The target is the photolyase/cryptochrome alpha/beta domain of deoxyribodipyrimidine photo-lyase from Potorous tridactylus.

Target sequence: QAFVYWMSRDQRVQDNWAFLYAQRLALKQKLPLHVCFCLAPCFLGATIRHYDFMLRGLEEVAEECEKLCIPFHLLLGLPKDVLPAFVQTHGIGGIVTDFSPLLHHTQWVKDVQDALPRQVPFVQVDAHNIVPC

Starting antibody Fv, numbered sequentially along each chain: VH: EVQLVQSGAEVKKPGSSVKVSCKASGGSLKNFAISWVRQAPGQGLEWMGVIIPFFGRINYAQKFQGRVTITADESTSTAYMELSSLRSEDTAVYYCARTDEYTVTGYPALYWGQGTLVTVSS VL: NFMLTQPHSVSESPGKTVTISCTRSSGSIGGPLVQWYQQRPGSAPTTVIYDASIRPSGVPDRFSGSIDSSSNSASLTISGLKTEDEADYYCQSSSGILGSVVFGGGTKLTVL

Here is the predicted structure of the unmutated complex.
Amino acid sequence: QAFVYWMSRDQRVQDNWAFLYAQRLALKQKLPLHVCFCLAPCFLGATIRHYDFMLRGLEEVAEECEKLCIPFHLLLGLPKDVLPAFVQTHGIGGIVTDFSPLLHHTQWVKDVQDALPRQVPFVQVDAHNIVPC
Amino acid sequence: EVQLVQSGAEVKKPGSSVKVSCKASGGSLKNFAISWVRQAPGQGLEWMGVIIPFFGRINYAQKFQGRVTITADESTSTAYMELSSLRSEDTAVYYCARTDEYTVTGYPALYWGQGTLVTVSS
Amino acid sequence: NFMLTQPHSVSESPGKTVTISCTRSSGSIGGPLVQWYQQRPGSAPTTVIYDASIRPSGVPDRFSGSIDSSSNSASLTISGLKTEDEADYYCQSSSGILGSVVFGGGTKLTVL
Repeated sequence: QAFVYWMSRDQRVQDNWAFLYAQRLALKQKLPLHVCFCLAPCFLGATIRHYDFMLRGLEEVAEECEKLCIPFHLLLGLPKDVLPAFVQTHGIGGIVTDFSPLLHHTQWVKDVQDALPRQVPFVQVDAHNIVPC
Repeated sequence: EVQLVQSGAEVKKPGSSVKVSCKASGGSLKNFAISWVRQAPGQGLEWMGVIIPFFGRINYAQKFQGRVTITADESTSTAYMELSSLRSEDTAVYYCARTDEYTVTGYPALYWGQGTLVTVSS
Repeated sequence: NFMLTQPHSVSESPGKTVTISCTRSSGSIGGPLVQWYQQRPGSAPTTVIYDASIRPSGVPDRFSGSIDSSSNSASLTISGLKTEDEADYYCQSSSGILGSVVFGGGTKLTVL
């Protein structure tokens, strides 16, 4: 069984409390951590140039994940479709994600929660409102 | 069930070009990565490049940069690989390969074409 | 750039277990995903493992994949060997998520 950090708002490994929380959970239970980024086909009416810029940023994130021996997965599709499929295929036992008040992100989170098996814990962490220890 | 069907074997002279096609049955190419891989007689697998139509992204292996052109026609669900300035050492079986749905990271080749033998001889 | 190194050949008897190694020269084996392909003589490759340890539908559960960070290597393990497993086996990885692909040199498995 493994954990997923679903990266959506904070597309970075450094200074990312949601990522840190997921990593601590995985280490505590001695389970692998995966990072997943979902890229929907109609995301924000993106052009080829917008995708190229975003992909360069994600490659930098993937490099940081490699240094930590954490697999980074780029998934093409809507989160409600691709994340449940990933959970099934990779035997995922929990998902951690960041919180975003944006309406489309809130809907995506709801759709994912509705599509996941009840036994798979789903935790949102608001990295911008959490006081560091 | 996905099948990748490639064009037939070709015999070419040095200095010419070859264009190999790869048609995917039953679906769009848009959300997949399509790689081209070759294998010279008695040798291992050699990656030539990849196209991801969703992004319009094409990566070529450094060895083939400048000689290879990879394209896709989404209306016919067909990918193409063209190799120019052919030499005798380009004699090989050329494969197309496609990822599964959703996952493109690292280009896992879950479906393989049957291969196209290209022979370059005088 | 990096290299993936495999043994040139391995052999084992029917019913036994064999392990084929794939060692990465630079960068971590544990980050980028590792795939394993089987190629029987005269045939196109087929996929036996992807994402380090996942079997595609139709691949017998006697095929398994693993990662060893301490040796910076991946392994393909085939238990209960059958004569039909005699083939060439290639590992594959990449640089980054959408970067360059590298294949190992291949391992000829002989089932004696």

All structures and outcomes here come from computational prediction, not from measurement.

The first variant is light-chain Ile97Leu, in CDR-L3, where isoleucine lies against target Leu58, Glu59, Phe72 and Leu74 and hydrogen-bonds to Glu59 through its backbone. Predicted affinity is essentially unchanged, so the starting design remains the baseline. Leucine covers the same patch and reaches target Ala62 but loses the backbone bond. This largely hydrophobic site seems to accept either isomer.

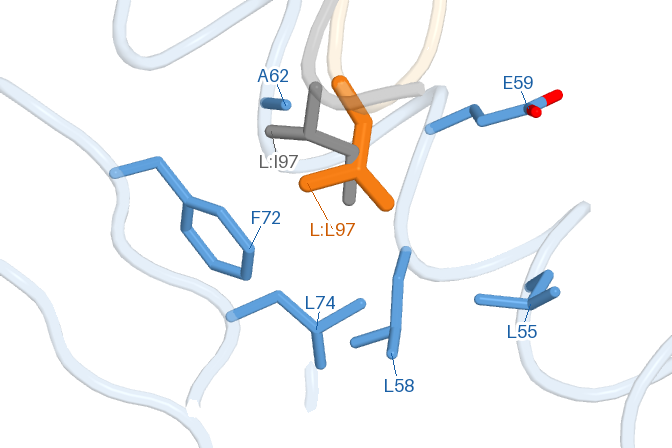
Light-chain Ile97Leu beside target Leu58, Glu59, Phe72 and Leu74, with the old side chain gray, the new one orange and target residues blue. In every panel, a dashed line is a polar contact in that particular model; the description keeps to bonds found in a majority of the models.

Next, heavy-chain Phe54Lys comes with light-chain Gly30Met, Ile54Leu and Gly96Asn. The phenylalanine covers target Leu39, Ala40, Pro41, Tyr51 and Leu76, the isoleucine meets target Thr89 and His90, and the glycines only graze the surface. Predicted affinity holds level, and the baseline stays. Lysine keeps only target Pro41, while methionine rests on target Cys69 and Pro71 and asparagine hydrogen-bonds to target Glu63. These gains may offset the lost aromatic packing.

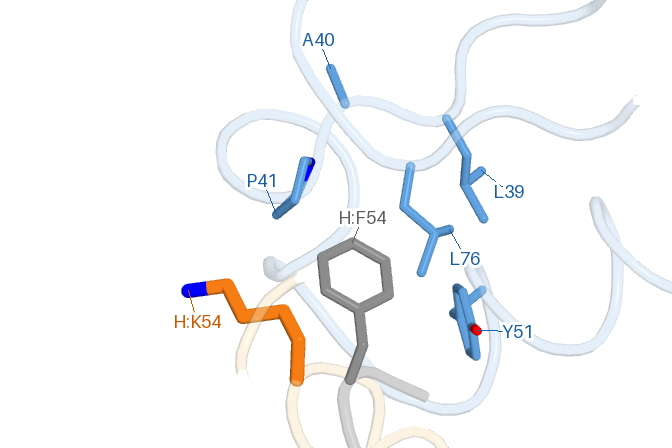
Heavy-chain Phe54Lys with target Leu39, Ala40, Pro41, Tyr51 and Leu76.

Heavy-chain Thr105Leu replaces a CDR-H3 threonine whose hydroxyl bonds to the backbone of target Leu74, in a strand. Predicted affinity falls sharply. The complex can no longer be modelled reliably, so there are no new contacts to inspect. Leucine is bulkier and has no hydroxyl, and probably leaves a polar backbone group without its partner.

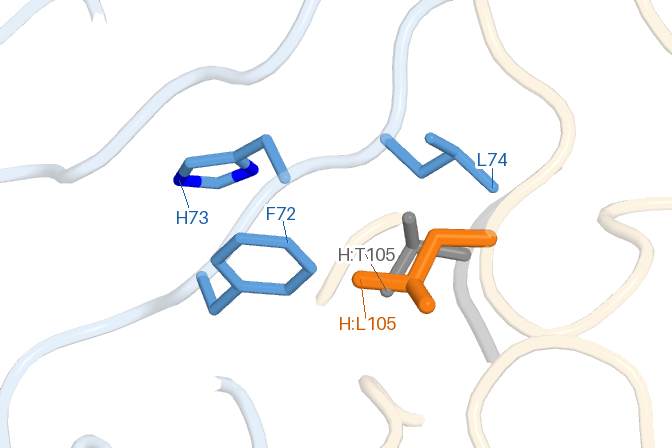
Heavy-chain Thr105Leu with target Phe72, His73 and Leu74.

Another variant combines heavy-chain Arg57Met, Tyr102Val and Val104Phe with light-chain Gly31Arg. The tyrosine pairs backbone to backbone with target Leu76 and touches Val82, the valine leans on the same Leu76, and the original arginine and glycine make only glancing contact. The result is a large fall in predicted affinity, with no dependable binding geometry. Reshaping CDR-H3 against the strand is a plausible cause, but no substitution is isolated.

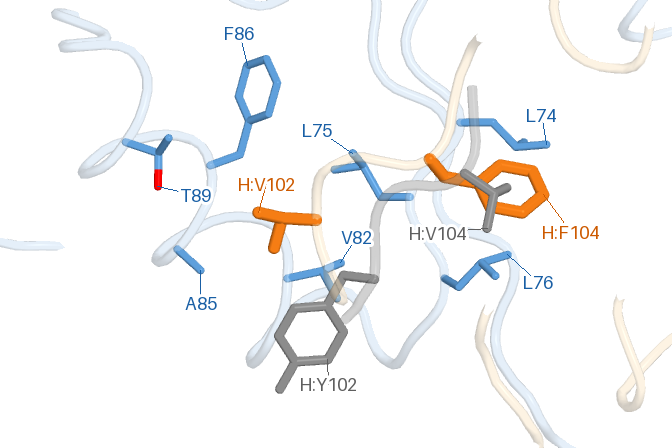
Heavy-chain Tyr102Val and Val104Phe near target Leu74, Leu76, Val82 and Ala85.

Heavy-chain Phe54Met is tried with light-chain Gly27Arg, Gly31Trp and Gly99Asp. The phenylalanine occupies the patch around target Leu39 and Tyr51, while the glycines skim the target near Glu59 and Glu66. Predicted affinity falls. Arginine forms salt bridges with target Glu63 and Glu66, and tryptophan adds packing, but methionine misses Leu39 and Tyr51. Hydrogen bonds from heavy-chain Tyr102 to target Leu76 and light-chain Asp51 to target His90 also disappear, and the losses may outweigh the additions.

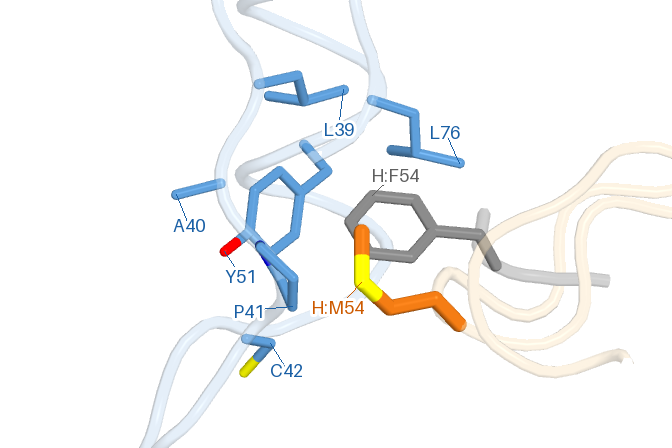
Heavy-chain Phe54Met among target Leu39, Pro41, Tyr51 and Leu76.

In CDR-L1, light-chain Ser28Asn changes a serine that touches target Glu66 and bonds to it through its own backbone. Predicted affinity rises slightly, making this the baseline. Asparagine preserves those contacts and adds a hydrogen bond to the Glu66 backbone, probably because its amide reaches farther than a hydroxyl.

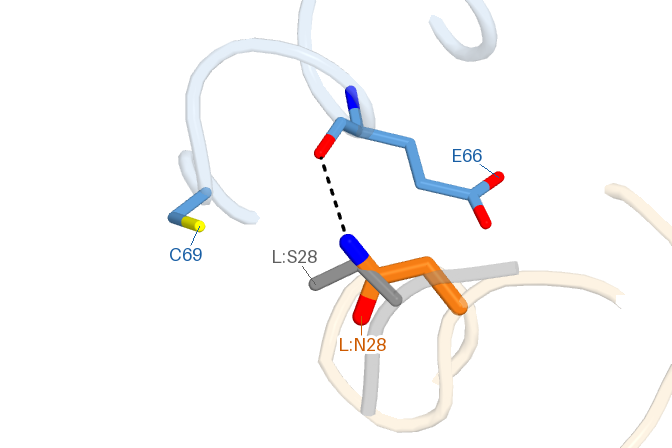
Light-chain Ser28Asn beside target Glu66 and Cys69.

On that background come heavy-chain Ile52Arg and Phe54Val with light-chain Asn28His and Ile97Met. In that order, the old residues brush target Leu76, cover the Leu39 patch, hold Glu66 and sit against Leu58 and Phe72. There is little change in predicted affinity, and none of these is kept. Arginine finds no lasting partner, valine scarcely reaches its patch, and histidine lacks the amide's bond. Methionine extends to target Leu55, however, and heavy-chain Arg57 gains a salt bridge to target Glu59, which may compensate.

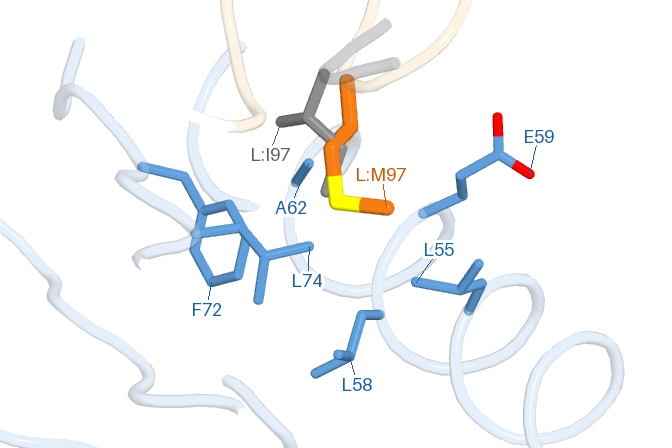
Light-chain Ile97Met with target Leu55, Leu58, Phe72 and Leu74.

Light-chain Ile97Leu returns alongside light-chain Gly31Ala and heavy-chain Ile58Thr and Glu101Pro. Of the old residues, only light-chain Ile97 engages firmly, around target Leu58 and Phe72. Predicted affinity stays about the same, as does the choice of baseline. Leucine fills the same site, alanine meets target Cys69 and Ile70, and neither heavy-chain position makes steady contact. Light-chain Asn28 loses part of its hold on target Glu66, possibly cancelling any gain.

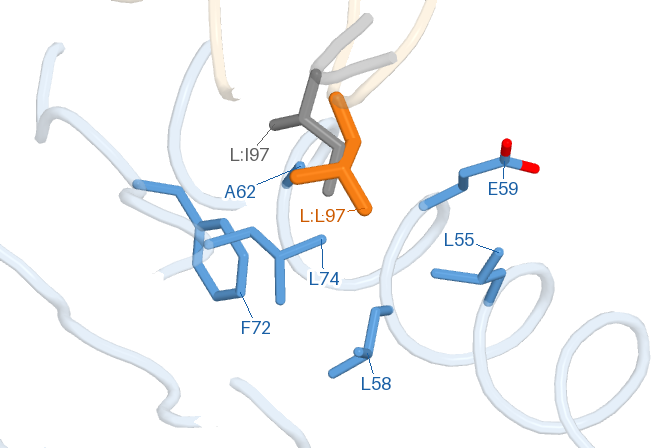
Light-chain Ile97Leu against target Leu58, Ala62, Phe72 and Leu74.

Heavy-chain Thr103Glu alters a CDR-H3 residue that only brushes target Leu74 and Leu75. Predicted affinity hardly moves, and the baseline stands. Glutamate hydrogen-bonds to target His73 and lies along Leu75, while heavy-chain Val104 gains a backbone bond to target Leu74. The cost of partly burying a carboxylate may absorb the benefit.

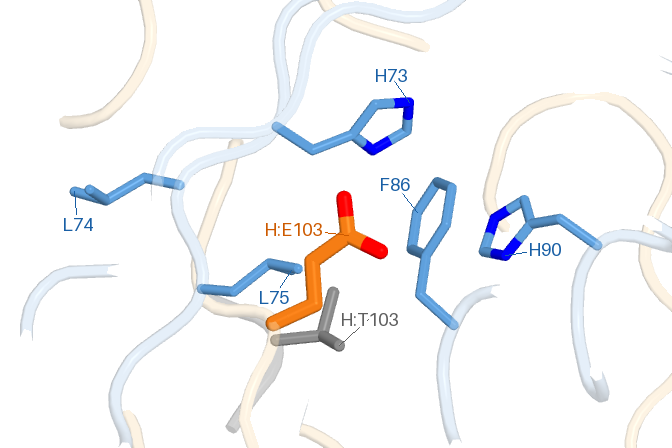
Heavy-chain Thr103Glu beside target His73, Leu74 and Leu75.

The next variant joins heavy-chain Val104Met and Thr105Gln to light-chain Asn28Lys and Asp51His. The valine touches target Leu76, and the other three hydrogen-bond to target Leu74, Glu66 and His90, respectively. Predicted affinity falls steeply. The antibody shifts on the target, and although methionine and glutamine both bond to the strand, the replaced light-chain residues' bonds are gone. Lysine also sits near target Lys67, so repulsion may compound those losses, though the individual effects cannot be separated.

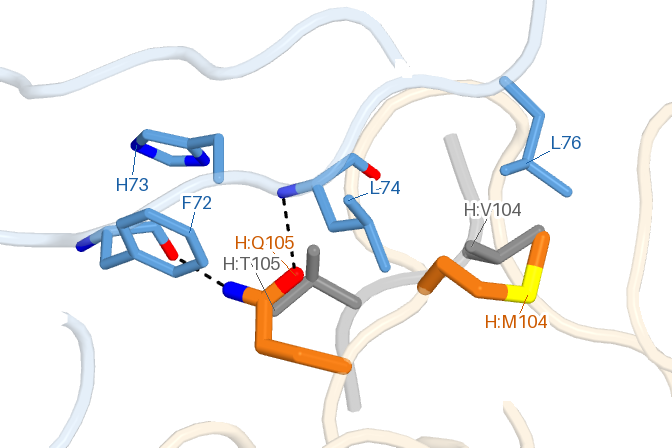
Heavy-chain Thr105Gln and Val104Met along target Phe72, His73, Leu74 and Leu76.

Heavy-chain Thr103Glu and light-chain Ile97Leu now come together, with heavy-chain Lys30Arg and light-chain Ala52Ser. The threonine grazes the target strand, the isoleucine fills the site by target Phe72, and the lysine and alanine have no stable contact. Predicted affinity rises, and all four substitutions enter the baseline. Glutamate bonds to target His73, leucine preserves the packing, and heavy-chain Val104 pairs with the target Leu74 backbone, while arginine and serine remain unengaged. Since the glutamate and leucine were each neutral alone, with similar contacts, the structure does not fully explain the gain.

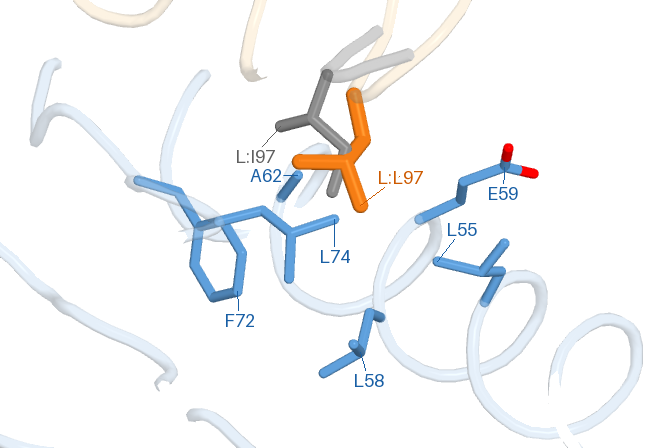
Light-chain Ile97Leu with target Leu58, Glu59, Ala62 and Phe72.

Light-chain Leu97Pro then replaces the leucine lying on target Leu58, Glu59, Ala62, Phe72 and Leu74. The variant is about even with the baseline in predicted affinity, and leucine stays. Proline retains only Ala62 and Phe72, and heavy-chain Phe54 trades much of its patch for target Leu44. The contacts do not make clear why this costs so little.

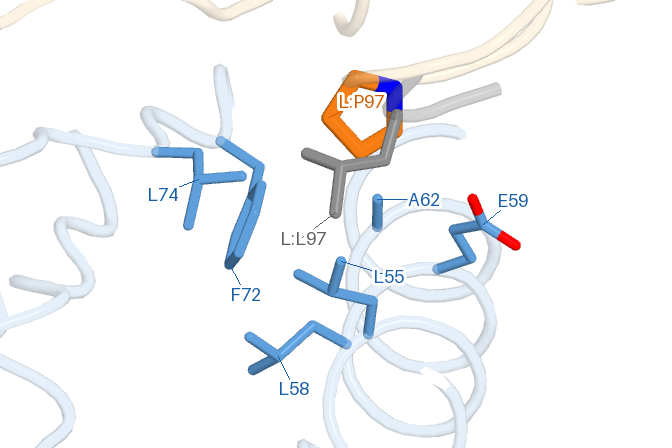
Light-chain Leu97Pro near target Leu58, Ala62, Phe72 and Leu74.

Light-chain Pro32Val exchanges a CDR-L1 proline resting against target Glu66. A slight rise in predicted affinity carries it into the baseline. Valine touches the same residue, so the contacts offer no explanation, although removing the ring may let the loop settle more comfortably.

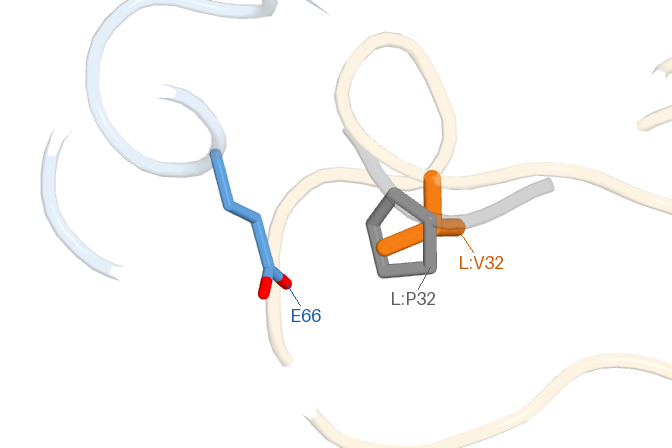
Light-chain Pro32Val beside target Glu66.

Heavy-chain Glu103Trp replaces the glutamate that bonds to target His73 and lies along Leu75. Predicted affinity falls, and glutamate is retained. Tryptophan contacts target Ala85, Phe86 and Thr89 on a helix instead, and heavy-chain Val104 loses its backbone bond to target Leu74. The large ring probably gains its packing at the expense of the loop's fit to the strand, which the smaller threonine and glutamate both allow.

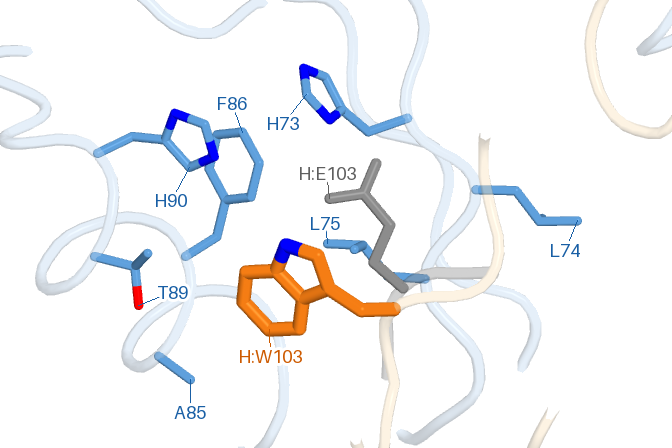
Heavy-chain Glu103Trp with target His73, Leu75, Ala85, Phe86 and Thr89.

The best design carries heavy-chain Lys30Arg and Thr103Glu with light-chain Ser28Asn, Pro32Val, Ala52Ser and Ile97Leu. Its predicted affinity is far above that of the start, and its interface is modelled with confidence.

Final sequence: VH: EVQLVQSGAEVKKPGSSVKVSCKASGGSLRNFAISWVRQAPGQGLEWMGVIIPFFGRINYAQKFQGRVTITADESTSTAYMELSSLRSEDTAVYYCARTDEYEVTGYPALYWGQGTLVTVSS VL: NFMLTQPHSVSESPGKTVTISCTRSSGNIGGVLVQWYQQRPGSAPTTVIYDSSIRPSGVPDRFSGSIDSSSNSASLTISGLKTEDEADYYCQSSSGLLGSVVFGGGTKLTVL

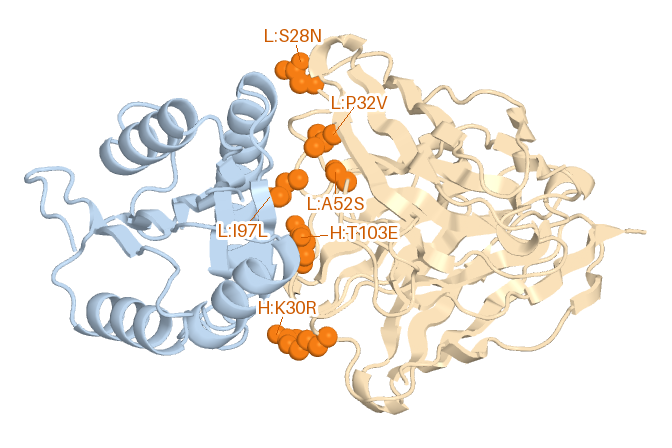
The whole final complex, with the target pale blue, the binder pale orange and side chains that differ from the start as orange spheres.

The predictions favor a CDR-H3 that follows the target strand from His73 to Leu76. Heavy-chain Tyr102 and Val104 supply backbone hydrogen bonds, and small, polar Thr105 is the clearest side-chain preference. At heavy-chain position 103, glutamate reaches target His73, though on its own it does no better than threonine.

Hydrophobic side chains flank this strand, with heavy-chain Phe54 and Phe55 around target Leu39 and Tyr51, and light-chain Leu97 and Leu98 around target Leu55, Leu58 and Phe72. Light-chain position 97 accepts several nonpolar shapes, and heavy-chain position 54 tolerates replacement in some combinations.

Elsewhere the models favor light-chain Arg24, Asn28 and Val32 around target Glu66, light-chain Asp51 at target His90, and heavy-chain Arg57 at target Glu59. They disfavor leucine at heavy-chain 105, tryptophan at heavy-chain 103 and, less certainly, positive charge near target Lys67. Extra contact tends not to raise predicted affinity when it comes at the cost of these hydrogen bonds.